The target is an NTR domain-containing protein from jawed vertebrates (Gnathostomata), and the sequence used here may be just one domain of it.

Target sequence: MKQYCQKDFVFRGRIISKKLVGKETRYDVQVVLTYKNNFPILSREYIWVPNACDCPNLLEKREYILMARRHVNYEHTLNRILLETHSFVRLYRPKEDKMLRDLDQECAKYGYQISPQQNQ

Starting binder, a 64-residue miniprotein with three helices: MLTPKELLERIARRARRKGFDEADVERLVAMQQVLRKSSNPRYRRAFEDHLKKVRAEAAEEARQ

Folding the sequences together gives this model.
């Protein structure tokens, strides 16, 4: 669960399609539920994997829990959701919803970033 | 002064010149609209900072 605290986005996504773009893999993803974000996330997003070796390999029509990093270009004008080789990826199971809901409090205990729900 | 629509079009053209494909450009434009309309001042500031770069480029082009 260390990744939950360290990553910029934690969400459940359904994989719509995959495309090889140059040396990278781009997934078209329907965002079903967002657990954590420190920057806006659209309901339909591209997720980038900086390799072409299917590492990880996400299957179409399946839902995953994804913990991803925000990648920002030098000028801070382009944001990508980046899924790295070590990023947490798991097929979604309903019991994980409860576990994920509790993690924001655990992150505050260790000085990590707290959920952007700031008016509570 | 450019309208919000014209500003978004310039943002899209700038991204295309930098080599981004149309799919990335579409998501960039959608995100810029979310940022512009947000009640969160940090997100609105991110949009305004991007516009600053667009306006600076437009001014430089006019001098050429």
């Amino acid at each position: 669960m260390k990744q939950y605290c360290q990553k910029d986005f934690v969400f459940r996504g359904r994989i719509i399609s995959k495309k090889l773009v140059g040396k990278e893999t781009r997934y078209d993803v329907q965002v079903v539920l967002t657990y954590k974000n420190n920057f806006p996330i659209l309901s339909r997003e591209y997720i980038w994997v900086p390799n072409a070796c299917d590492c990880p390999n996400l299957l179409e029509k399946r839902e995953y829990i994804l913990m991803a990093r925000r990648h920002v270009n030098y000028e801070h004008t382009l944001n990508r959701i980046l899924l790295e080789t070590h990023s947490f990826v798991r097929l979604y199971r309903p019991k994980e919803d409860k576990m994920l809901r509790d993690l924001d409090q655990e992150c505050a205990k260790y000085g990590y970033q707290i959920s952007p729900q700031q008016n509570q | 002064m450019l309208t919000p629509k014209e500003l978004l079009e310039r943002i899209a053209r700038r991204a295309r010149r930098k080599g981004f494909d149309e799919a990335d450009v579409e998501r960039l434009v959608a995100m810029q609209q979310v940022l512009r309309k947000s009640s969160n001042p940090r997100y609105r500031r991110a949009f305004e900072d991007h516009l600053k770069k667009v306006r600076a480029e437009a001014a430089e082009e006019a001098r050429q």

The site spans strands and loops of the target. The strands supply charged and aromatic residues, including Arg26, Glu45, Tyr46 and Arg80. One loop presents the hydrophobic Phe39, Pro40 and Leu42, and another carries Glu75, His76 and Thr77. Every structure and outcome below is computed, with no experiment to confirm it.

## Positions 14 and 21

What would you expect from mutating the binder's arginine 14 to lysine and aspartate 21 to phenylalanine?

Prediction: Weaker binding than the starting design, most likely. Arg14 in helix 1 forms a salt bridge with the target's Glu75, and Asp21, in the following loop, forms one with the target's Arg26. The variant has no reliable placement on the target. Phenylalanine cannot supply Asp21's negative charge, a plausible cost, but either mutation could be responsible.

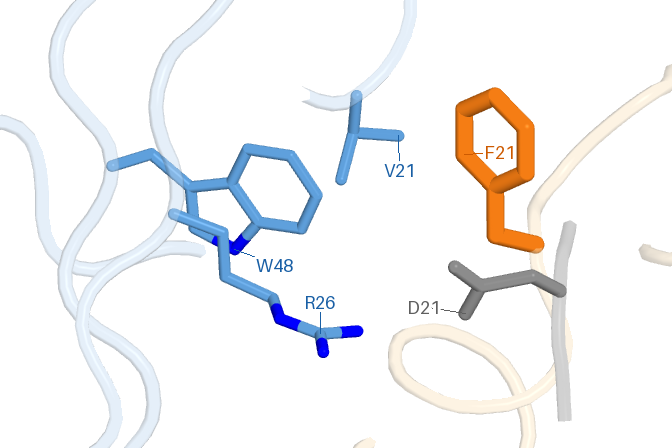
Aspartate 21 to phenylalanine, with the old side chain in gray, the new one in orange, and the target's Val21, Arg26 and Trp48 in blue. Here and below, any dashes link polar atoms that lie close in one sampled model; the description keeps to bonds found in a majority of the models.

## Positions 4, 7 and 42

Might changing proline 4 to glutamate, leucine 7 to lysine and arginine 42 to glutamate make the binder hold more poorly?

Prediction: Yes, poorer binding is expected, and the modelled arrangement becomes uncertain. Pro4 and Leu7 in helix 1 have no lasting target contacts, while Arg42 in helix 3 only grazes the target's Asn38. These contacts do not explain the decline.

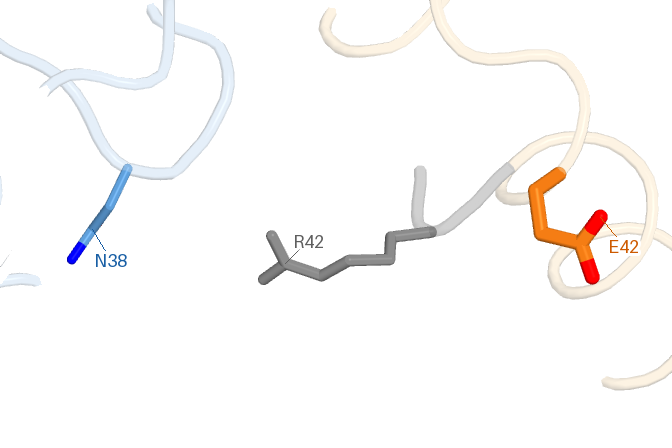
Arginine 42 to glutamate, overlaid on the earlier pose beside the target's Asn38.

## Positions 17, 18 and 43

What follows from arginine 17 to alanine, lysine 18 to histidine and tyrosine 43 to leucine?

Prediction: Decline. Arg17 makes no regular contact, but Lys18 pairs with the target's Glu75, and Tyr43 in helix 3 rests against the target's Phe39 and Pro40. The variant finds no dependable position. Losing a positive charge or an aromatic ring could each hurt, and the effects cannot be separated.

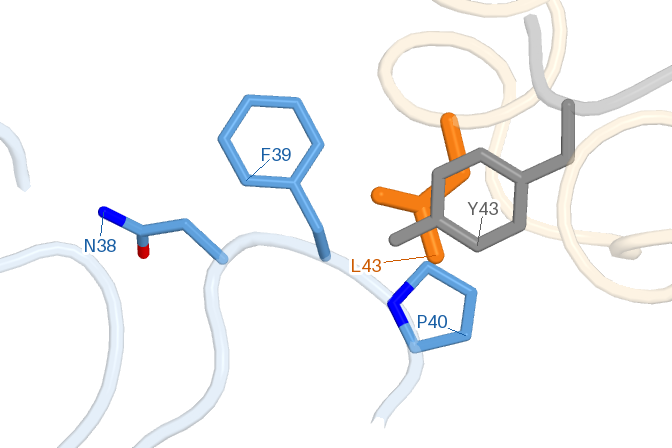
Tyrosine 43 to leucine, with the target's Asn38, Phe39 and Pro40.

## Position 31

Does methionine 31 to phenylalanine make the starting design a weaker or stronger partner?

Prediction: Weaker, it appears. Met31 in helix 2 lies against the target's Phe39, Pro40 and Leu42, whereas the variant has no well-defined binding mode. Both side chains are hydrophobic, so perhaps the rigid ring fits less readily than flexible methionine in this particular design.

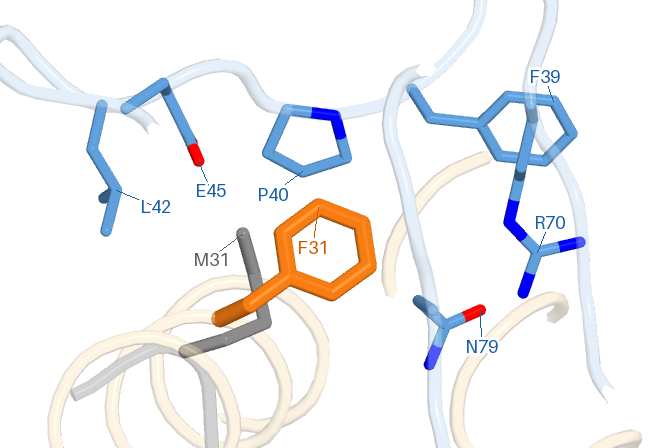
Methionine 31 to phenylalanine, near the target's Phe39, Pro40 and Leu42.

## Position 43

What should happen on changing tyrosine 43 to tryptophan?

Prediction: Roughly unchanged binding. Tryptophan keeps the packing against the target's Phe39 and Pro40, and adds contact with Asn38, including a hydrogen bond to its backbone. The binder's Arg27 also trades the target's Asp28 for Glu45 as a salt-bridge partner and leaves Arg44. Either aromatic ring seems adequate, and the starting design is retained.

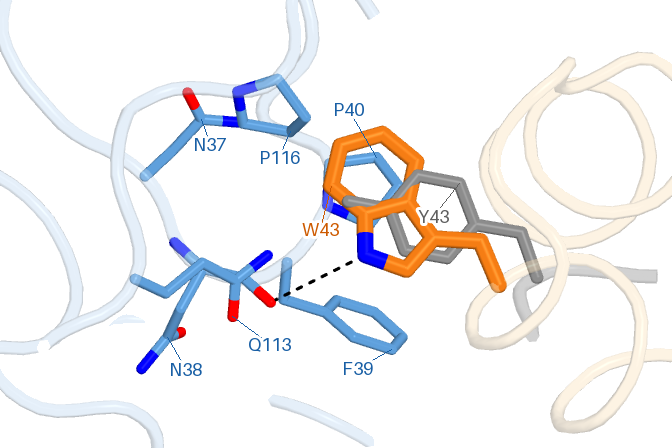
Tyrosine 43 to tryptophan, beside the target's Asn38, Phe39 and Pro40.

## Position 40

Might the binder's asparagine 40 to glycine mutation weaken binding?

Prediction: Yes, it probably does, leaving the placement in doubt. Asn40 sits in the loop before helix 3 and has no persistent target contact. Glycine may loosen that loop, but the interface offers no explanation.

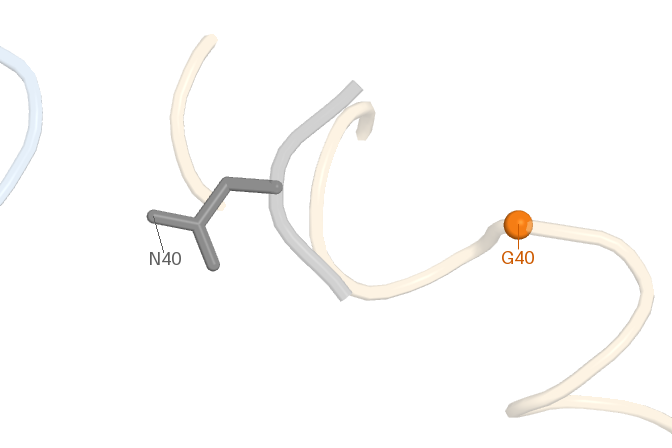
Asparagine 40 to glycine, overlaid on the earlier pose, with no target residue close enough to draw.

## Position 50

Which word describes the effect of histidine 50 to asparagine?

Prediction: Decline. His50 in helix 3 leans on the target's Thr77, and with asparagine no convincing complex emerges. The smaller amide may be a poor substitute for the ring's packing surface.

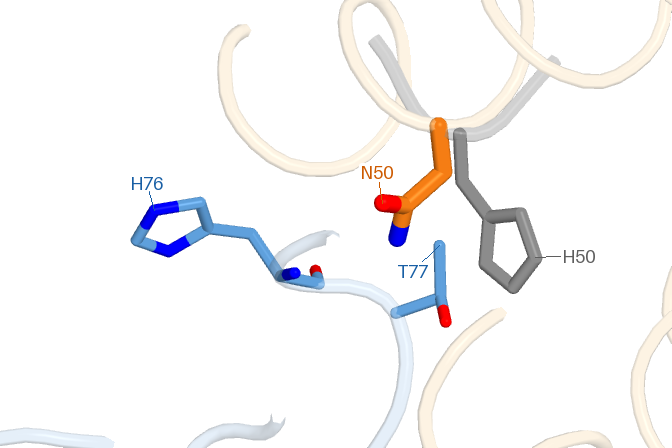
Histidine 50 to asparagine, with the target's His76 and Thr77.

## Position 27

Is the arginine 27 to isoleucine variant a weaker or stronger partner?

Prediction: Weaker, apparently, with no settled pose. From helix 2, Arg27 forms a salt bridge with the target's Asp28, lies along Arg44, Glu45 and Tyr46, and hydrogen-bonds to the Glu45 backbone. Isoleucine's side chain cannot make polar bonds, which this surface may require.

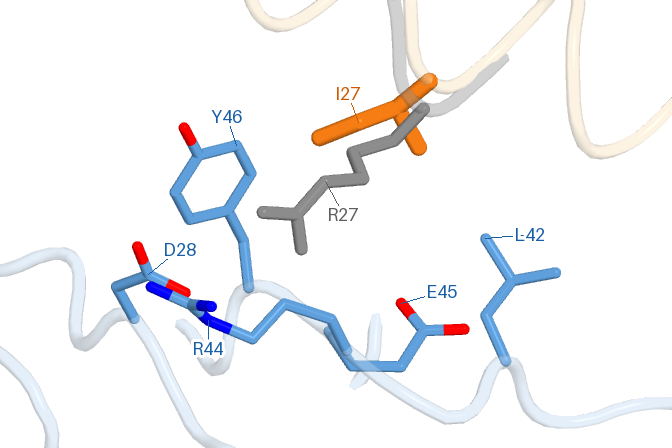
Arginine 27 to isoleucine, overlaid on the earlier pose near the target's Asp28, Arg44, Glu45 and Tyr46.

## Positions 14 and 32

What would you expect from arginine 14 to lysine together with glutamine 32 to asparagine?

Prediction: Weaker binding, probably, and again an uncertain complex. Arg14 pairs with the target's Glu75, while Gln32 in helix 2 just brushes the target's Thr77. Both mutations preserve chemistry but shorten reach. Lys14 now features in two weaker variants, though never alone, so its role is unproven.

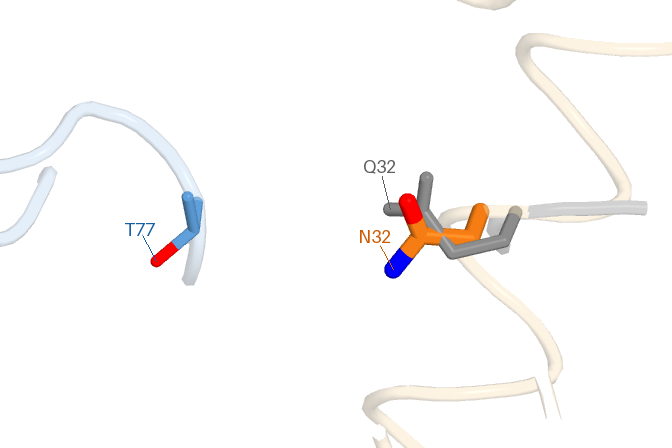
Glutamine 32 to asparagine, overlaid on the earlier pose beside the target's Thr77.

## Position 27 again

Might the arginine 27 to histidine variant bind more poorly?

Prediction: No; it should bind better, and it becomes the best design so far. His27 gives up the salt bridge to the target's Asp28, but hydrogen-bonds to Glu45 and fits against Leu42, Glu45 and Tyr46. It also removes a positive charge from beside the target's Arg44. A largely neutral ring seems to avoid that repulsion while keeping the polar bonding that isoleucine lacks.

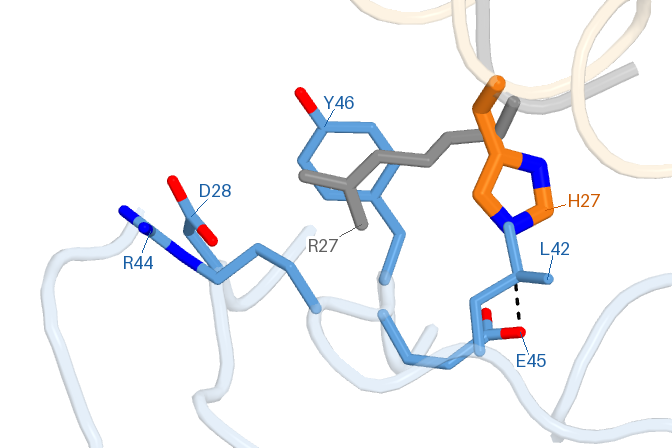
Arginine 27 to histidine, with the target's Leu42, Arg44, Glu45 and Tyr46.

## Positions 24 and 49

What comes of adding aspartate 24 to glutamate and aspartate 49 to methionine?

Prediction: Improvement. In the His27 design, Asp24 in helix 2 pairs with the target's Arg26 and touches Trp48. The longer glutamate keeps both and reaches Arg80 too. In helix 3, Met49 meets the target's His76, where aspartate had no stable contact.

Elsewhere, the binder's Ala46 gains contact with Phe39 and its His50 hydrogen-bonds to the Thr77 backbone, while its Ala23 loses its packing with Tyr46. Either mutation could account for the gain, and both are carried forward.

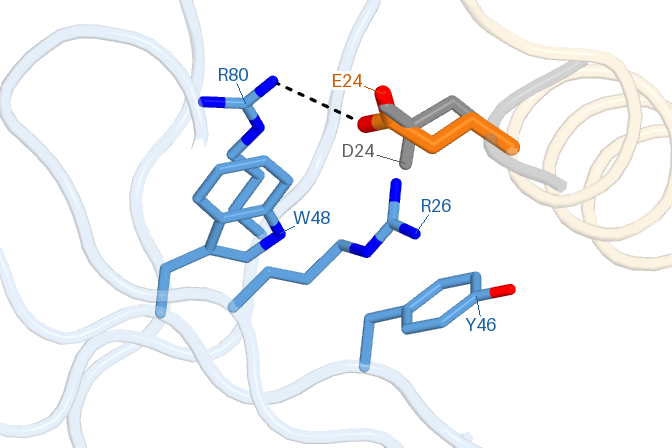
Aspartate 24 to glutamate, among the target's Arg26, Tyr46, Trp48 and Arg80.

## Position 50 again

Does histidine 50 to tyrosine give a weaker or stronger partner?

Prediction: Weaker than the best design so far, it seems. Tyrosine still touches the target's Thr77 but loses the hydrogen bond to its backbone. An aromatic ring alone appears insufficient without a suitably placed polar atom.

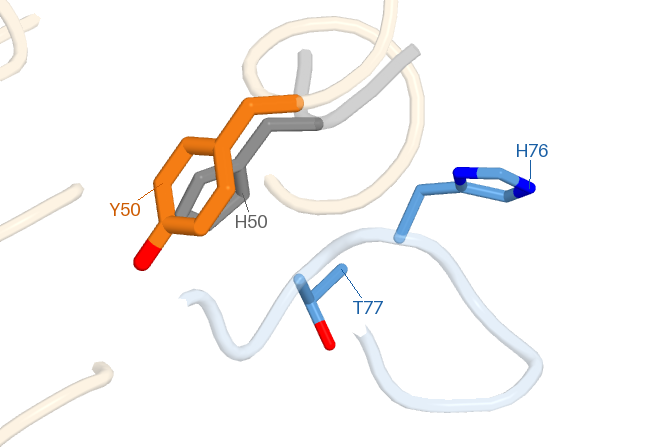
Histidine 50 to tyrosine, beside the target's His76 and Thr77.

## Position 24

What should follow from changing glutamate 24 to lysine?

Prediction: Much weaker binding, with no trustworthy pose. Glu24 bridges the target's Arg26 and Arg80. Lysine would put a positive charge beside both, probably turning attraction into repulsion.

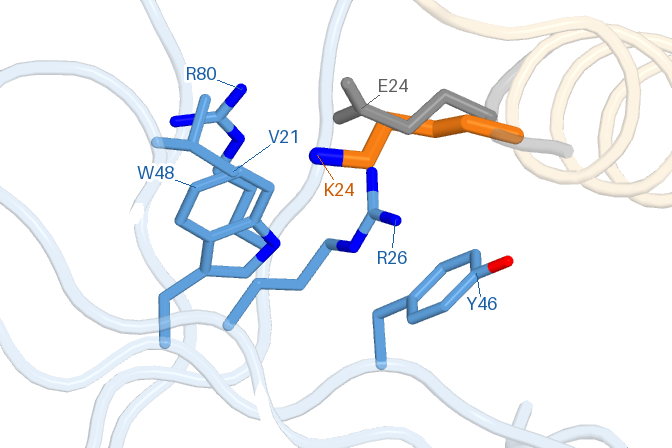
Glutamate 24 to lysine, overlaid on the earlier pose near the target's Arg26, Trp48 and Arg80.

## Position 50 in the current design

Might histidine 50 to asparagine weaken the best design so far?

Prediction: Yes, poorer binding is expected. Like tyrosine, asparagine stays against the target's Thr77 but loses the backbone hydrogen bond. The binder's Leu28 gains contact with the target's Leu78, and its Glu57 moves away from the like-charged Glu75, yet these do not compensate. Histidine's combination of shape and polarity seems to matter.

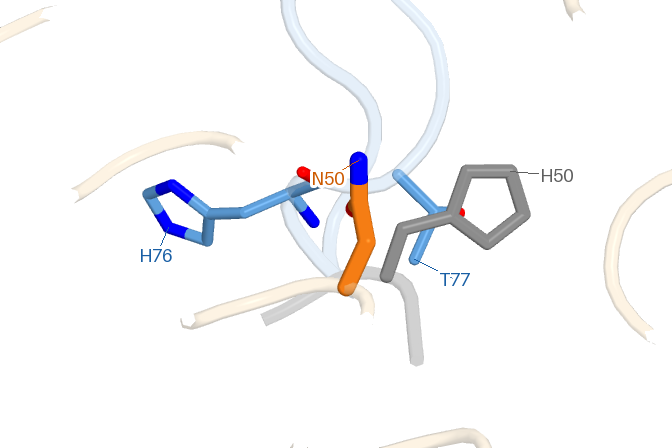
Histidine 50 to asparagine, next to the target's His76 and Thr77.

## Positions 20, 23 and 31

Which word sums up phenylalanine 20 to methionine, alanine 23 to lysine and methionine 31 to phenylalanine?

Prediction: Improvement, and all three are kept. Met20 preserves the binder loop's contact with the target's Leu78, and Lys23, like alanine, only skims Tyr46. Met31 here touches just Pro40 and Leu42, whereas Phe31 also reaches Phe39 and Asn79. The binder's Val34 gains contact with Leu42.

Fuller hydrophobic coverage is a plausible cause, but Phe31 is not isolated here. Alone, it is predicted to weaken the starting design, so its value may depend on the surrounding sequence.

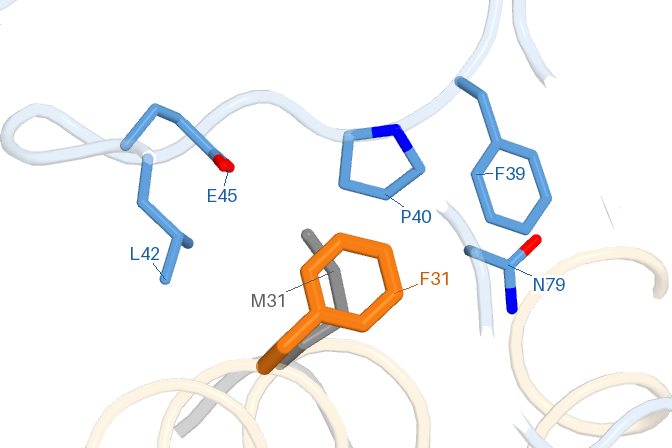
Methionine 31 to phenylalanine, with the target's Phe39, Pro40, Leu42 and Asn79.

## Positions 31, 35 and 42

Do phenylalanine 31 to methionine, leucine 35 to tyrosine and arginine 42 to isoleucine make a weaker or stronger partner?

Prediction: Far weaker, it appears. Met31 loses the target's Phe39 and Asn79. Tyr35 in helix 2 keeps Pro40 but exchanges Phe39 for Asn79. Ile42 loses arginine's packing with Phe39 and its hydrogen bond to the Asn38 backbone, although a like-charge approach to the target's Arg70 also disappears. The binder's Ala46 leaves Phe39 as well. Four positions thus let go of one target ring, which probably explains the drop, though no single mutation can be blamed.

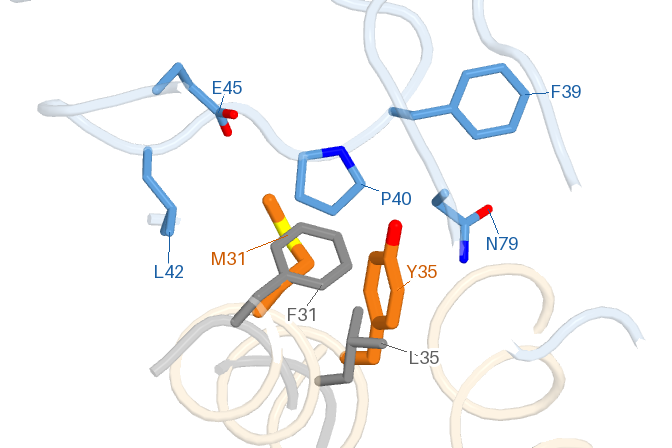
Phenylalanine 31 to methionine and leucine 35 to tyrosine, near the target's Phe39, Pro40, Leu42 and Asn79.

## Position 28

What would you expect from the binder's leucine 28 to lysine mutation?

Prediction: Much weaker binding, and no clear placement. Leu28 in helix 2 makes only glancing contact with the target's Thr77 and Leu78, too little to explain so large a loss. Lysine might bury a charge or disturb the binder's own helix packing.

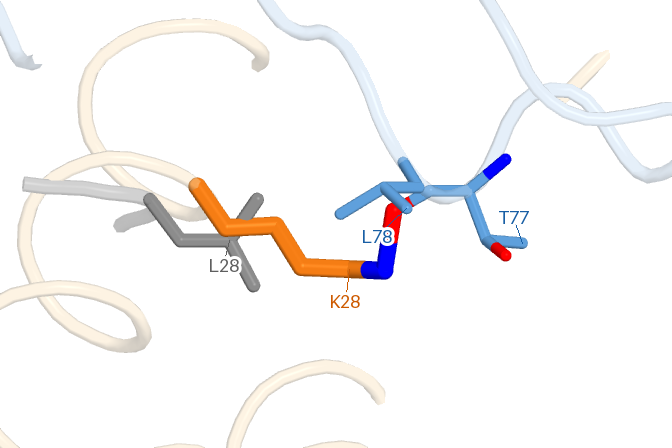
Leucine 28 to lysine, beside the target's Thr77 and Leu78.

## Position 53

Might the lysine 53 to glycine variant bind more poorly?

Prediction: No; it should bind better, and the mutation is kept. Lys53 in helix 3 lies against the target's Glu75 and Thr77 and forms a salt bridge with Glu75, while glycine hardly reaches either. The binder's His50 gains a hydrogen bond to the His76 backbone. However, its Arg14 and Glu24 lose their salt bridges to Glu75 and Arg80, and Met20 leaves Leu78. Removing the side chain may let helix 3 settle differently, but the contacts do not clearly explain the gain.

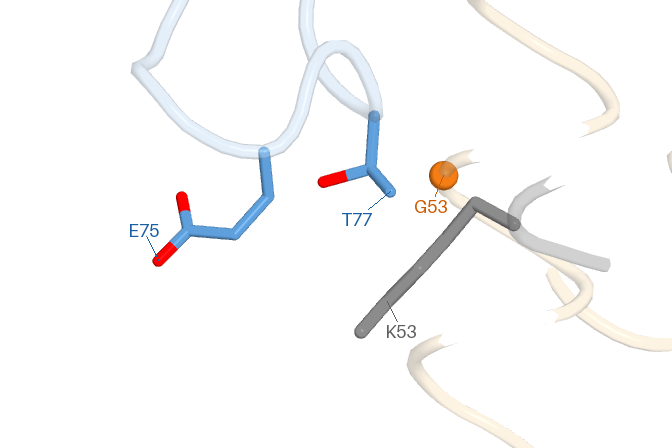
Lysine 53 to glycine, with the target's Glu75 and Thr77.

## What the target asks of a binder

The best design overall carries Met20, Lys23, Glu24, His27, Phe31, Met49 and Gly53. It is predicted to bind far better than the starting design, with a confidently modelled interface.

Its sequence: MLTPKELLERIARRARRKGMDEKEVEHLVAFQQVLRKSSNPRYRRAFEMHLKGVRAEAAEEARQ

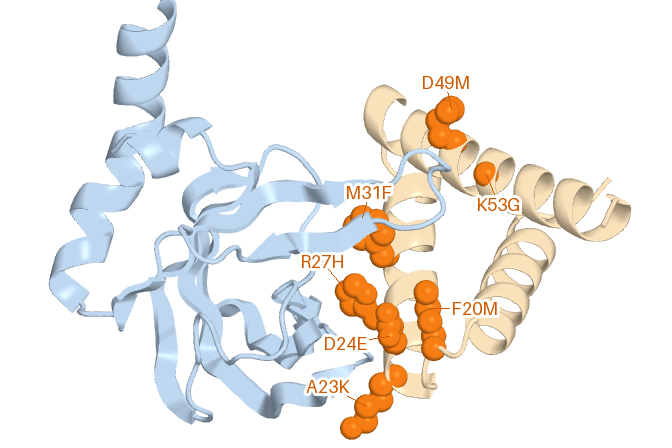
The final complex, with the target in pale blue, the binder in pale orange, and side chains that differ from the start as orange spheres.

The predictions favor broad hydrophobic coverage of the target's Phe39, Pro40 and Leu42. The binder supplies it through Phe31, Val34, Leu35, Ala46 and an aromatic residue at 43, although phenylalanine at 31 succeeds only alongside other mutations.

On the strands, they favor acidic residues at binder positions 21 and 24, which end up pairing with the target's Arg26, with Asp21 also reaching Lys19. At 27, histidine is preferred, probably because it bonds to Glu45 without bringing a positive charge near Arg44. Against the target's His76 and Thr77, the preferred arrangement is His50 bonding to the backbone, with Met49 and Arg14 packing nearby and glycine rather than lysine at 53. Salt bridges to Glu75 appear dispensable in this design.

The predictions argue most strongly against lysine at binder positions 24 or 28 and against uncovering the target's Phe39. They also disfavor isoleucine at 27, asparagine or tyrosine at 50, and glycine at 40, which shows that even a residue outside the interface can matter.